# Tracing the interface between a helical minibinder and a DUF6438 protein

The starting design was a 79-residue minibinder, an N-terminal loop followed by two helices, set against the loops of a DUF6438 domain-containing protein from Schleiferiaceae. Every structure and binding outcome here was computed, and none was measured.

Target sequence: MKNFQKLTIIALLAAFSACKSTSNTTARALKGNKPFVISLERTPCFGTCPVYKVSIHSDGKIEYSGKDFANPKGEYETYIPLTEVEVLRKAIIEANFVNLADTYDNMYISDLPSVITTLTVEGKQVKSIKNRYNPPPQLVKLEVLIDNIWRKELEVKE

Starting binder: PDLSKIPNKELLDIINVYKSRFEYSYSELLLLLEKKKNGGNSDDEKDINKAIKLYRKMVKHFSKKLKKFKKEYKKRKSQ

Modelled complex:
């Protein structure tokens, strides 16, 4: 029965796809054109760690504040294309950011900086992660992307 | 904190963190000292001296941290 076998295969694929879709709470939070802000803050350390905060808005606005050892220092505002915003939205979803731990830390290390990444959707904070030690690779990938986006616009070259 | 309670893998990771910070700080210090030796200038000397002071402090700090965790690791290997 040719039609029976096709129905069985389709049902199996649909169940598999539905399971994967429902497990990503970040995809549901950012579904459609929901406005968001993602911020990344790097805190002081013992040494020359750059201290700054950057916020990237879904309308393309970047707000940056650089302090000790940051490049640049001072307050800046710039804009990126919405195509770059969609790259960022996709990366937040791929990390499944909302489903990660609230902290990645080690009690024996006190002199390292923290990276604090915060997601706000429709004006409401939905997740903040403080990362000082042993983050999962998907969080590191997102942090690197956020840094690459604002650095392309604001970083001062020699 | 009681260092004997750190798992072996975690202890090695912490040692590598402080080794990396020590090596970075030391390398930067050496570059600054060479720059000062070759320089005979102006406003840059004040900034170079400030940076040397900072990196000497960092080298001392991370060397102390590294020795602390290495001592714990050596203690375990001698048991």
């Amino acid at each position: 029965m040719k039609n029976f076998q096709k129905l069985t295969i389709i049902a199996l694929l649909a169940a598999f796809s539905a399971c994967k879709s429902t497990s990503n709470t970040t995809a549901r939070a950012l579904k459609g054109n929901k406005p968001f802000v993602i911020s990344l803050e790097r805190t002081p350390c013992f040494g020359t760690c750059p201290v700054y905060k950057v916020s990237i808005h879904s309308d393309g606005k970047i707000e940056y504040s650089g302090k000790d050892f940051a490049n640049p220092k001072g307050e800046y505002e710039t804009y990126i294309p919405l195509t770059e915003v969609e790259v960022l939205r996709k990366a937040i979803i791929e990390a499944n950011f909302v489903n990660l731990a609230d902290t990645y830390d080690n009690m024996y290390i006190s002199d390292l900086p923290s990276v604090i990444t915060t997601l706000t959707v429709e004006g409401k904070q939905v997740k903040s992660i403080k990362n000082r030690y042993n983050p999962p690779p998907q969080l590191v990938k997102l942090e690197v992307l956020i840094d690459n986006i604002w650095r392309k616009e604001l970083e001062v070259k020699e | 904190p009681d260092l004997s309670k750190i798992p072996n893998k975690e202890l090695l990771d912490i040692i590598n963190v402080y080794k990396s910070r020590f090596e970075y700080s030391y390398s930067e210090l050496l570059l600054l000292l060479e720059k000062k030796k070759n320089g005979g200038n102006s406003d840059d000397e004040k900034d170079i001296n400030k940076a040397i002071k900072l990196y000497r402090k960092m080298v001392k700090h991370f060397s102390k941290k590294l020795k602390k965790f290495k001592k714990e690791y050596k203690k375990r290997k001698s048991q």

The binder's N-terminal loop gathered around target Tyr108. Helix 1 ran past target Asn106, Ile109, Asp111 and Leu112, while helix 2 covered target Phe46, Gly47, Thr48 and Phe69 and also reached Asp111. Each step introduced one or more substitutions into the running best, the most favorable binder up to that point.

## Step 1: R21W

R21W replaced Arg21 of helix 1, which lay against target Leu112. With it applied, predicted binding was reduced. The tryptophan spread over target Cys49, Leu112 and Pro113, and new packing appeared elsewhere, so the contacts alone did not explain the loss. The missing charge or the rigid ring may have been responsible.

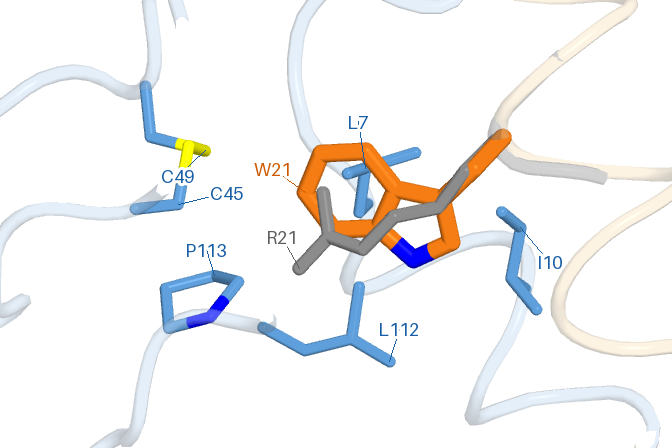
R21W near target Cys45, Cys49, Leu112 and Pro113, with the old side chain gray, the new one orange and target residues blue. Each close-up shows one of several predicted models, with close polar atoms joined by dashes; the text follows the consensus of the predictions, so the two can differ.

## Step 2: K77L

K77L changed Lys77, at the far end of helix 2, which had no lasting contact with the target. It proved a neutral substitution for predicted binding and was not kept. Leucine also stayed clear of the target, probably too distant to matter, although binder Met58 picked up target Phe46.

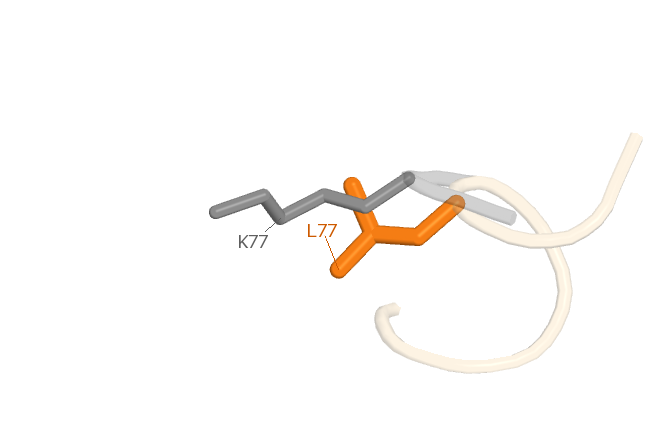
K77L, with no target residue close enough to be drawn.

## Step 3: D13P

D13P altered Asp13 in helix 1, which only grazed target Tyr133. In the modelled complex, the variant bound far less favorably than the running best. It could not be placed on the target with any confidence. Proline lacks the amide hydrogen that a helix needs, so it probably disturbed the segment presenting the neighboring interface residues.

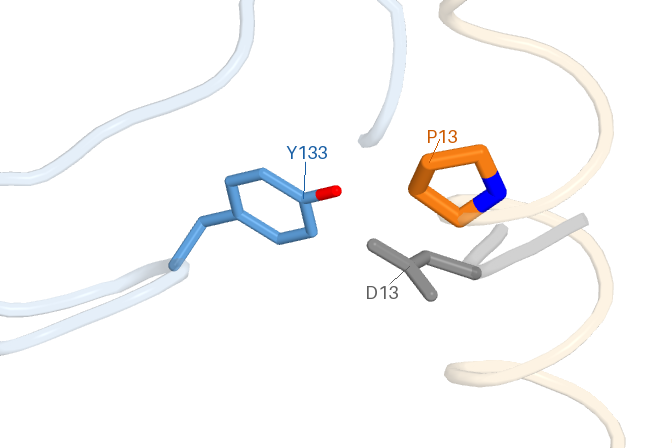
D13P beside target Tyr133.

## Step 4: K5P/N38Q/I48L

Before K5P/N38Q/I48L, binder Lys5 brushed target Tyr108, while Asn38 and Ile48 stood away from the interface. Carrying these substitutions, the binder was predicted to bind like the running best, which stayed in place. Pro5 still brushed Tyr108, the other two remained clear, and binder Pro1 lost its packing on that ring. A loop presumably accommodates proline more readily than a helix does.

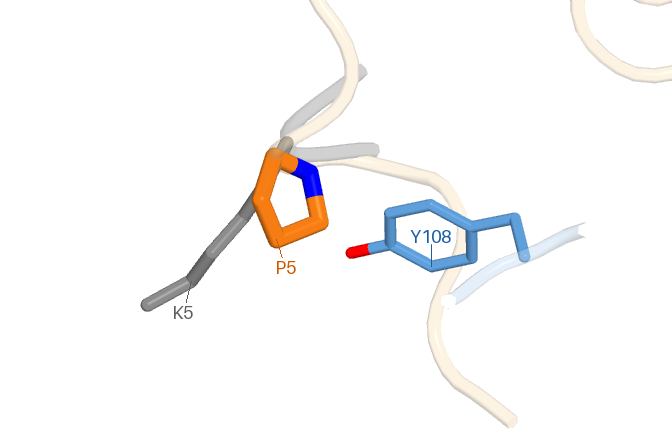
K5P beside target Tyr108.

## Step 5: R21H

R21H put a smaller ring in place of the binder arginine resting on target Leu112. The predicted consequence for complex formation was a loss. His21 kept that contact, and other binder residues gained packing, much as with tryptophan. Both rings gave up a flexible, positively charged chain, which suggested that one of those properties mattered.

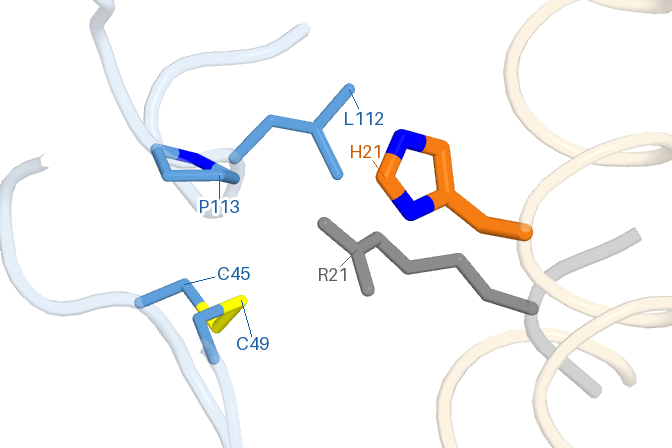
R21H among target Cys45, Cys49, Leu112 and Pro113.

## Step 6: L54F

L54F enlarged Leu54 of helix 2, which sat on target Thr48 and Phe69. Once it was made, binding was expected to decrease relative to the running best. Phenylalanine retained both partners and added target Gly47, so no lost contact accounted for the result. A flat, bulky ring may simply have fitted this loop less comfortably than leucine.

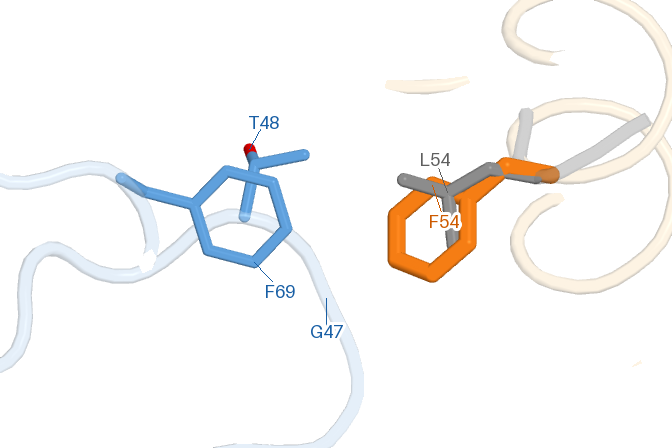
L54F against target Gly47, Thr48 and Phe69.

## Step 7: E10H

E10H replaced Glu10 of helix 1, a hydrogen-bond partner of target Asn106. With histidine there, computed binding was reduced. His10 made no lasting contact, and new packing between binder Val17 and target Ile109 did not compensate. Glutamate's reach and carboxylate oxygens probably suited the asparagine amide better.

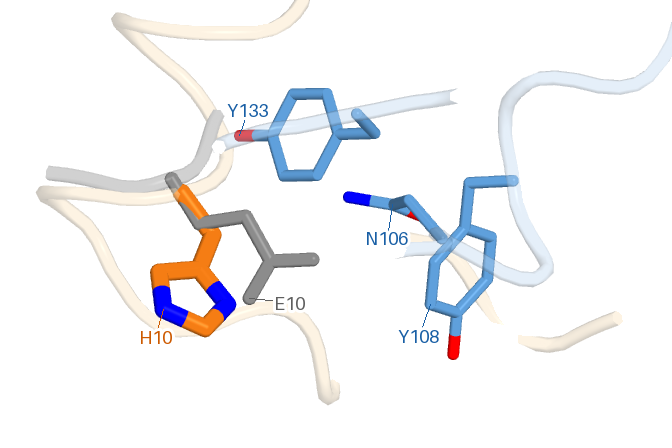
E10H near target Asn106, Tyr108 and Tyr133.

## Step 8: R21K

R21K exchanged the binder arginine on target Leu112 for the other long, basic residue. This was a neutral substitution for predicted binding, and arginine stayed. Lysine lay against Leu112 in the same way. Set beside tryptophan and histidine, it suggested that a flexible stalk with a positive tip was enough, with no need for the guanidinium group itself.

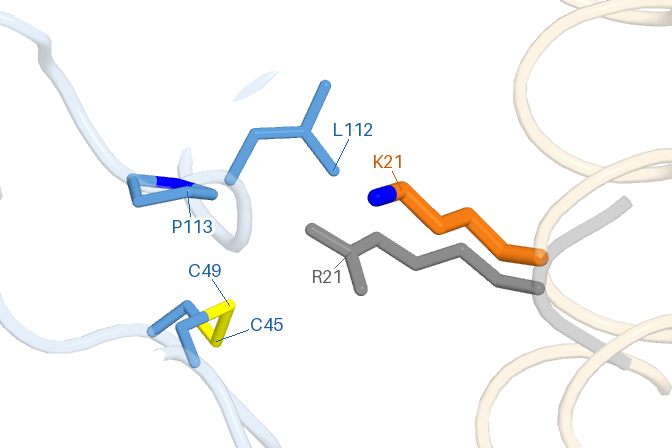
R21K among target Cys45, Cys49, Leu112 and Pro113.

## Step 9: S20A/A51M/F62Y

S20A/A51M/F62Y changed binder Ser20 and Ala51, neither in steady contact with the target, and Phe62, which rested on target Phe46. In the modelled complex, the variant bound more favorably and became the running best.

Tyr62 kept the packing on Phe46 and added a hydrogen bond to its backbone, while binder Met58 also settled against that residue. Met51 just reached target Thr48 and Phe69, and Ala20 remained out of contact, though alanine generally favors a helix more than serine does. The new hydroxyl was an attractive explanation, but the three substitutions arrived together and none could be credited alone.

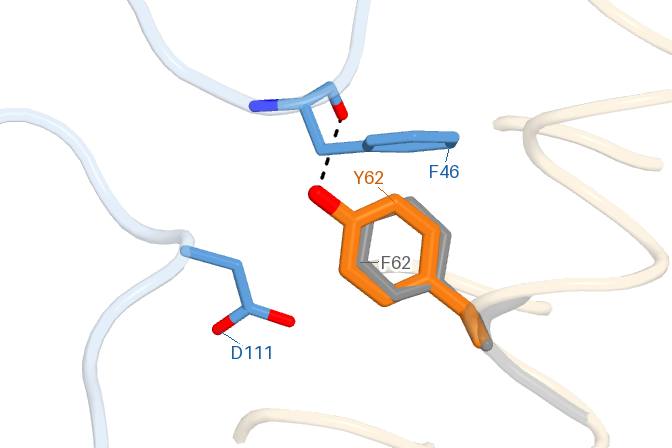
F62Y beside target Phe46 and Asp111.

## Step 10: E10L/V17F/Y24R

E10L/V17F/Y24R reworked helix 1, where Glu10 bonded to target Asn106, Val17 touched target Leu112 and Tyr24 skimmed target Thr48. Carrying these substitutions, the binder was predicted to bind worse than the running best.

Leu10 traded the hydrogen bond for packing on target Tyr108 and Tyr133, Phe17 covered target Ile109 and Leu112, and Arg24 made no stable contact. Binder Arg21 left Leu112, and binder Met58 and Tyr62 lost their packing on target Phe46. The extra hydrophobic bulk may have shifted the binder at the expense of helix 2.

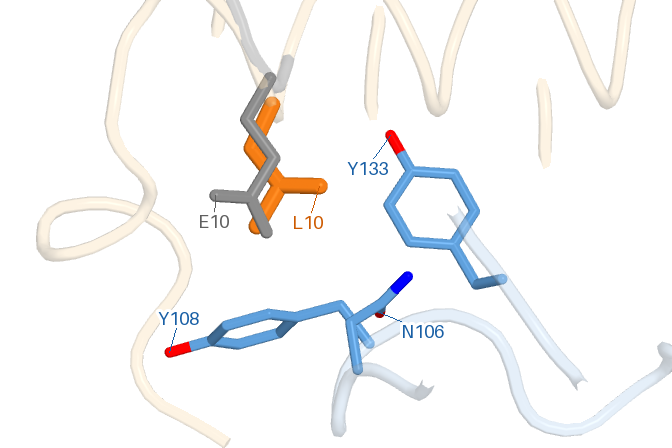
E10L near target Asn106, Tyr108 and Tyr133.

## Step 11: L3F/K5H/E10A

L3F/K5H/E10A altered binder Leu3, which lay on target Tyr108, Lys5, which grazed it, and Glu10, the partner of target Asn106. The computed consequence for complex formation was a loss. Phe3 and His5 both packed against Tyr108, His5 with a hydrogen bond, while binder Pro1 came away from it. Ala10 reached nothing. Despite added packing elsewhere, the missing glutamate was a plausible cause, as in step 7, though it was not isolated here.

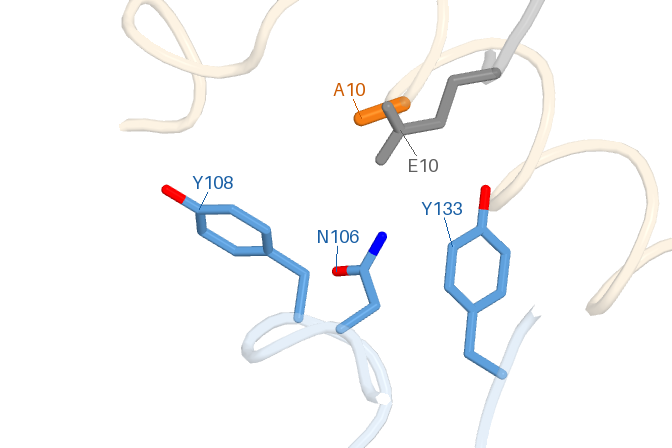
E10A near target Asn106, Tyr108 and Tyr133.

## Step 12: Y18R/M58E/Y62F

Y18R/M58E/Y62F went to the center of the interface. Binder Tyr18 lay on target Ile109 and Asp111 and hydrogen-bonded to the latter, Met58 covered target Phe46 and Gly47, and Tyr62 held Phe46 through packing and a backbone hydrogen bond. With all three changed, binding was expected to decrease relative to the running best.

Arg18 formed a salt bridge with Asp111 and bonded to the backbone of target Tyr108. Glu58 stayed on Gly47 and hydrogen-bonded to target Thr48, and Phe62 turned to target Leu112. Neither still engaged Phe46, although binder Lys57 did, and binder Leu54 and Tyr55 lost contacts with Thr48. Charged groups pay heavily for shedding water, and the new polar bonds probably failed to replace the lost packing.

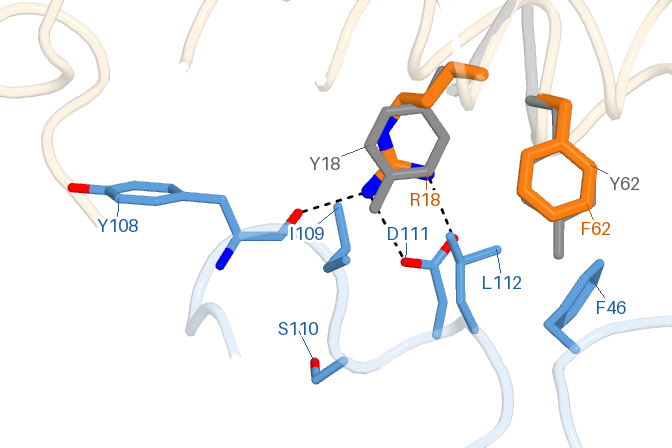
Y18R and Y62F among target Phe46, Tyr108, Ile109, Asp111 and Leu112.

## Step 13: I6K/E10I/K57V

I6K/E10I/K57V replaced binder Ile6 on target Tyr108, Glu10 on target Asn106, and Lys57, by now only at the edge of target Phe46. With these applied, predicted binding was sharply reduced. Lys6 made no lasting contact, and Ile10 merely skimmed Asn106 and target Tyr133. Val57 packed on Phe46, but binder Tyr62 no longer did. Loosening both the loop and the start of helix 1 may explain the size of the drop.

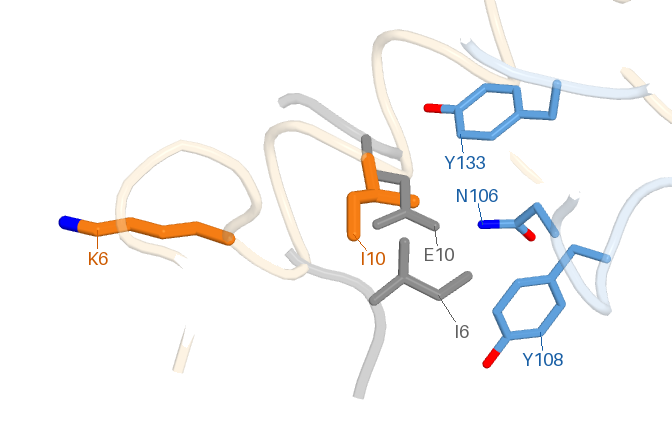
E10I and I6K near target Asn106, Tyr108 and Tyr133.

## Step 14: R21W

R21W was tried again, now in the binder from step 9, where Arg21 still rested on target Leu112. It amounted to a downgrade in predicted binding. The indole reached target Cys45, Cys49, Leu112 and Pro113, and binder Tyr62 gained Leu112 as well. For a second time, broader contact here did not help, consistent with a preference for a flexible, basic residue.

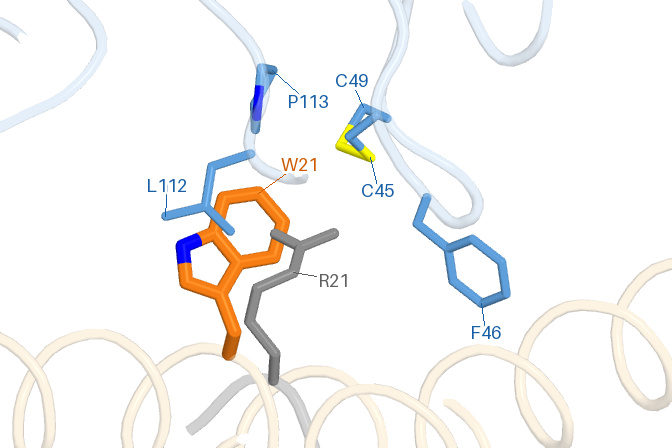
R21W among target Cys45, Phe46, Cys49, Leu112 and Pro113.

## Step 15: E10W/I14L/H61Y

E10W/I14L/H61Y changed binder Glu10, bonded to target Asn106, Ile14, seated on target Ile109, and His61, which lay on target Phe46 and bonded to target Asp111. In the modelled complex, the variant bound far less favorably than the running best.

Trp10 packed on Asn106 and target Tyr133 without the hydrogen bond, and Leu14 moved from Ile109 to target Tyr108. Tyr61 preserved the histidine's contacts and packed on Asp111 too, but neighboring Tyr62 lost its packing on Phe46. Crowding by the larger rings was possible, though the three effects could not be separated.

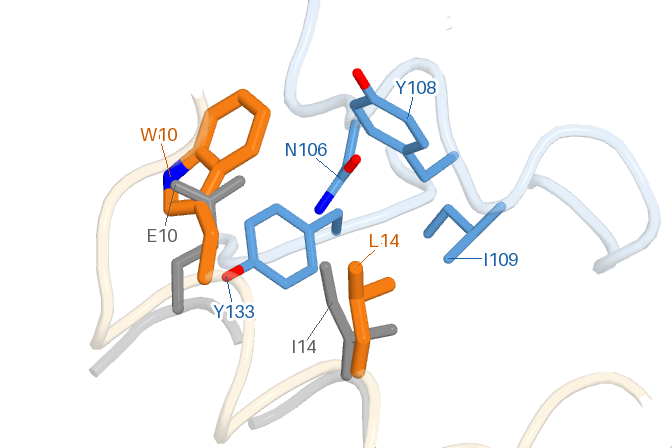
E10W and I14L near target Asn106, Tyr108, Ile109 and Tyr133.

## Step 16: K53R

K53R concerned Lys53 of helix 2, which had no stable partner on the target. Carrying it, the binder was predicted to bind like the running best, and lysine was retained. Arginine kept the charge and also stayed out of contact, so there was presumably little for the target to sense.

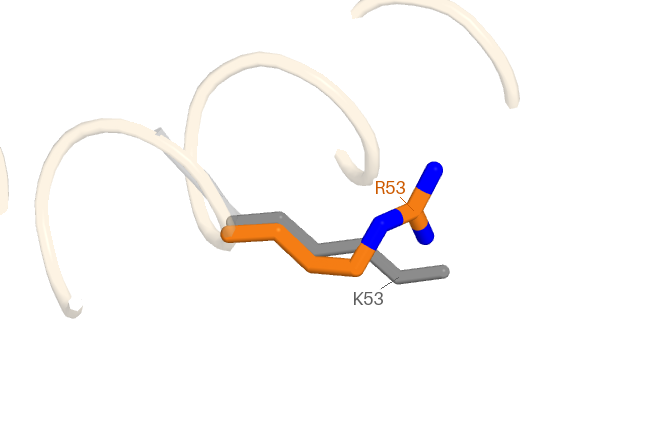
K53R, with no target residue near enough to be shown.

## Step 17: V17I

V17I added one carbon to Val17 of helix 1, which touched target Leu112. The predicted consequence for complex formation was a gain, and the variant became the running best. Ile17 packed on target Tyr133 instead, while binder Tyr18 took up Leu112 and gained a hydrogen bond to the backbone of target Tyr108. This substitution came alone, so the credit was its own. The slightly longer branch probably seated the helix better and let the neighboring tyrosine do more.

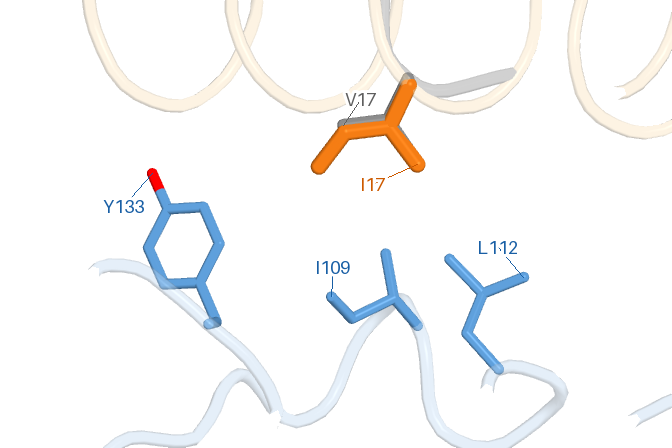
V17I among target Ile109, Leu112 and Tyr133.

## Step 18: I14P

I14P replaced Ile14 of helix 1, which sat on target Ile109. Once it was introduced, binding was expected to decrease relative to the running best. Pro14 still touched Ile109, but binder Glu10 lost its hydrogen bond to target Asn106, and the bonds from the binder's Asp2 backbone and Tyr18 to target Tyr108 also disappeared. Such scattered losses suggested a distorted helix, as suspected in step 3.

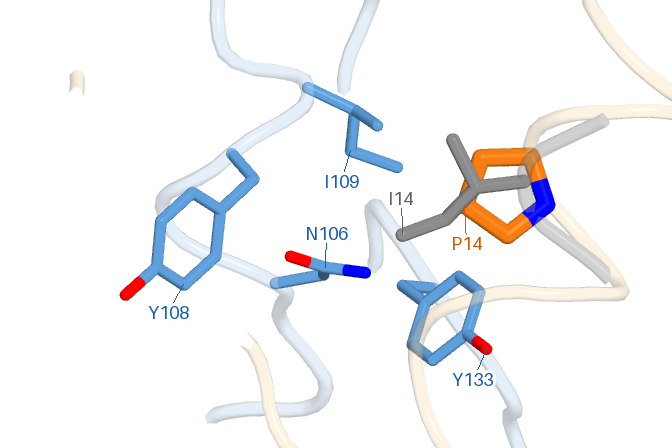
I14P near target Asn106, Tyr108, Ile109 and Tyr133.

## Step 19: P1M

P1M changed the binder's first residue, a proline lying on target Tyr108. With it applied, predicted binding was maintained, and the running best stood. Methionine lay on the same ring, suggesting that either nonpolar side chain could serve at this end of the chain.

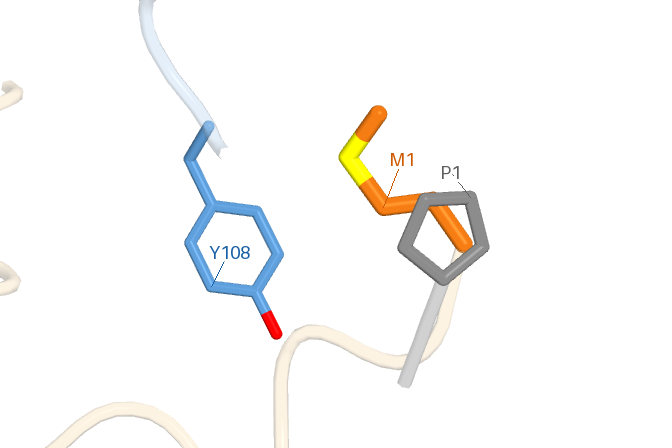
P1M beside target Tyr108.

## The final design and what the target wants

The best design overall came from step 17 and carried V17I/S20A/A51M/F62Y. It was predicted to bind far better than the starting design, with a confidently modelled interface.

Final binder: PDLSKIPNKELLDIINIYKARFEYSYSELLLLLEKKKNGGNSDDEKDINKMIKLYRKMVKHYSKKLKKFKKEYKKRKSQ

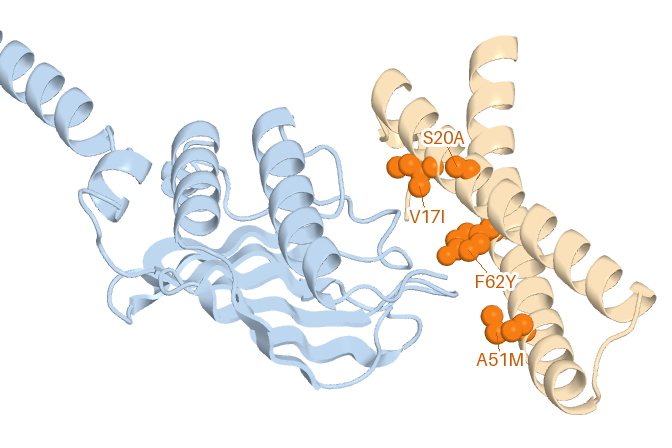
The final complex, with the target pale blue, the binder pale orange and side chains that differ from the start shown as orange spheres.

The predictions favored a binder that held both sides of this site. On one side, the binder's nonpolar Pro1, Leu3 and Ile6 surrounded target Tyr108, joined by its own Phe69. Along helix 1, Glu10 bonded to target Asn106, and every variant that replaced it fared worse. Binder Asp13 and Ile17 met target Tyr133, with isoleucine preferred to valine at 17, and binder Ile14 covered target Ile109. Tyr18 supplied both a ring for packing and hydrogen bonds to target Asp111 and the Tyr108 backbone. Position 21 favored arginine or lysine against target Leu112.

On the other side, helix 2 offered Leu54 and Tyr55 to target Thr48, with Leu54 also on target Phe69. Binder Met58, His61 and Tyr62 enclosed target Phe46, the histidine bonding to Asp111 and the tyrosine to the Phe46 backbone, although those three positions were only varied in combinations.

The predictions argued against proline within helix 1, rings at binder positions 21 and 54, and combinations that loosened the packing on Phe46. Changes away from the interface made little difference on their own, and extra contacts were no guarantee of improvement. What the models favored was modest additions that left the existing hydrogen bonds intact.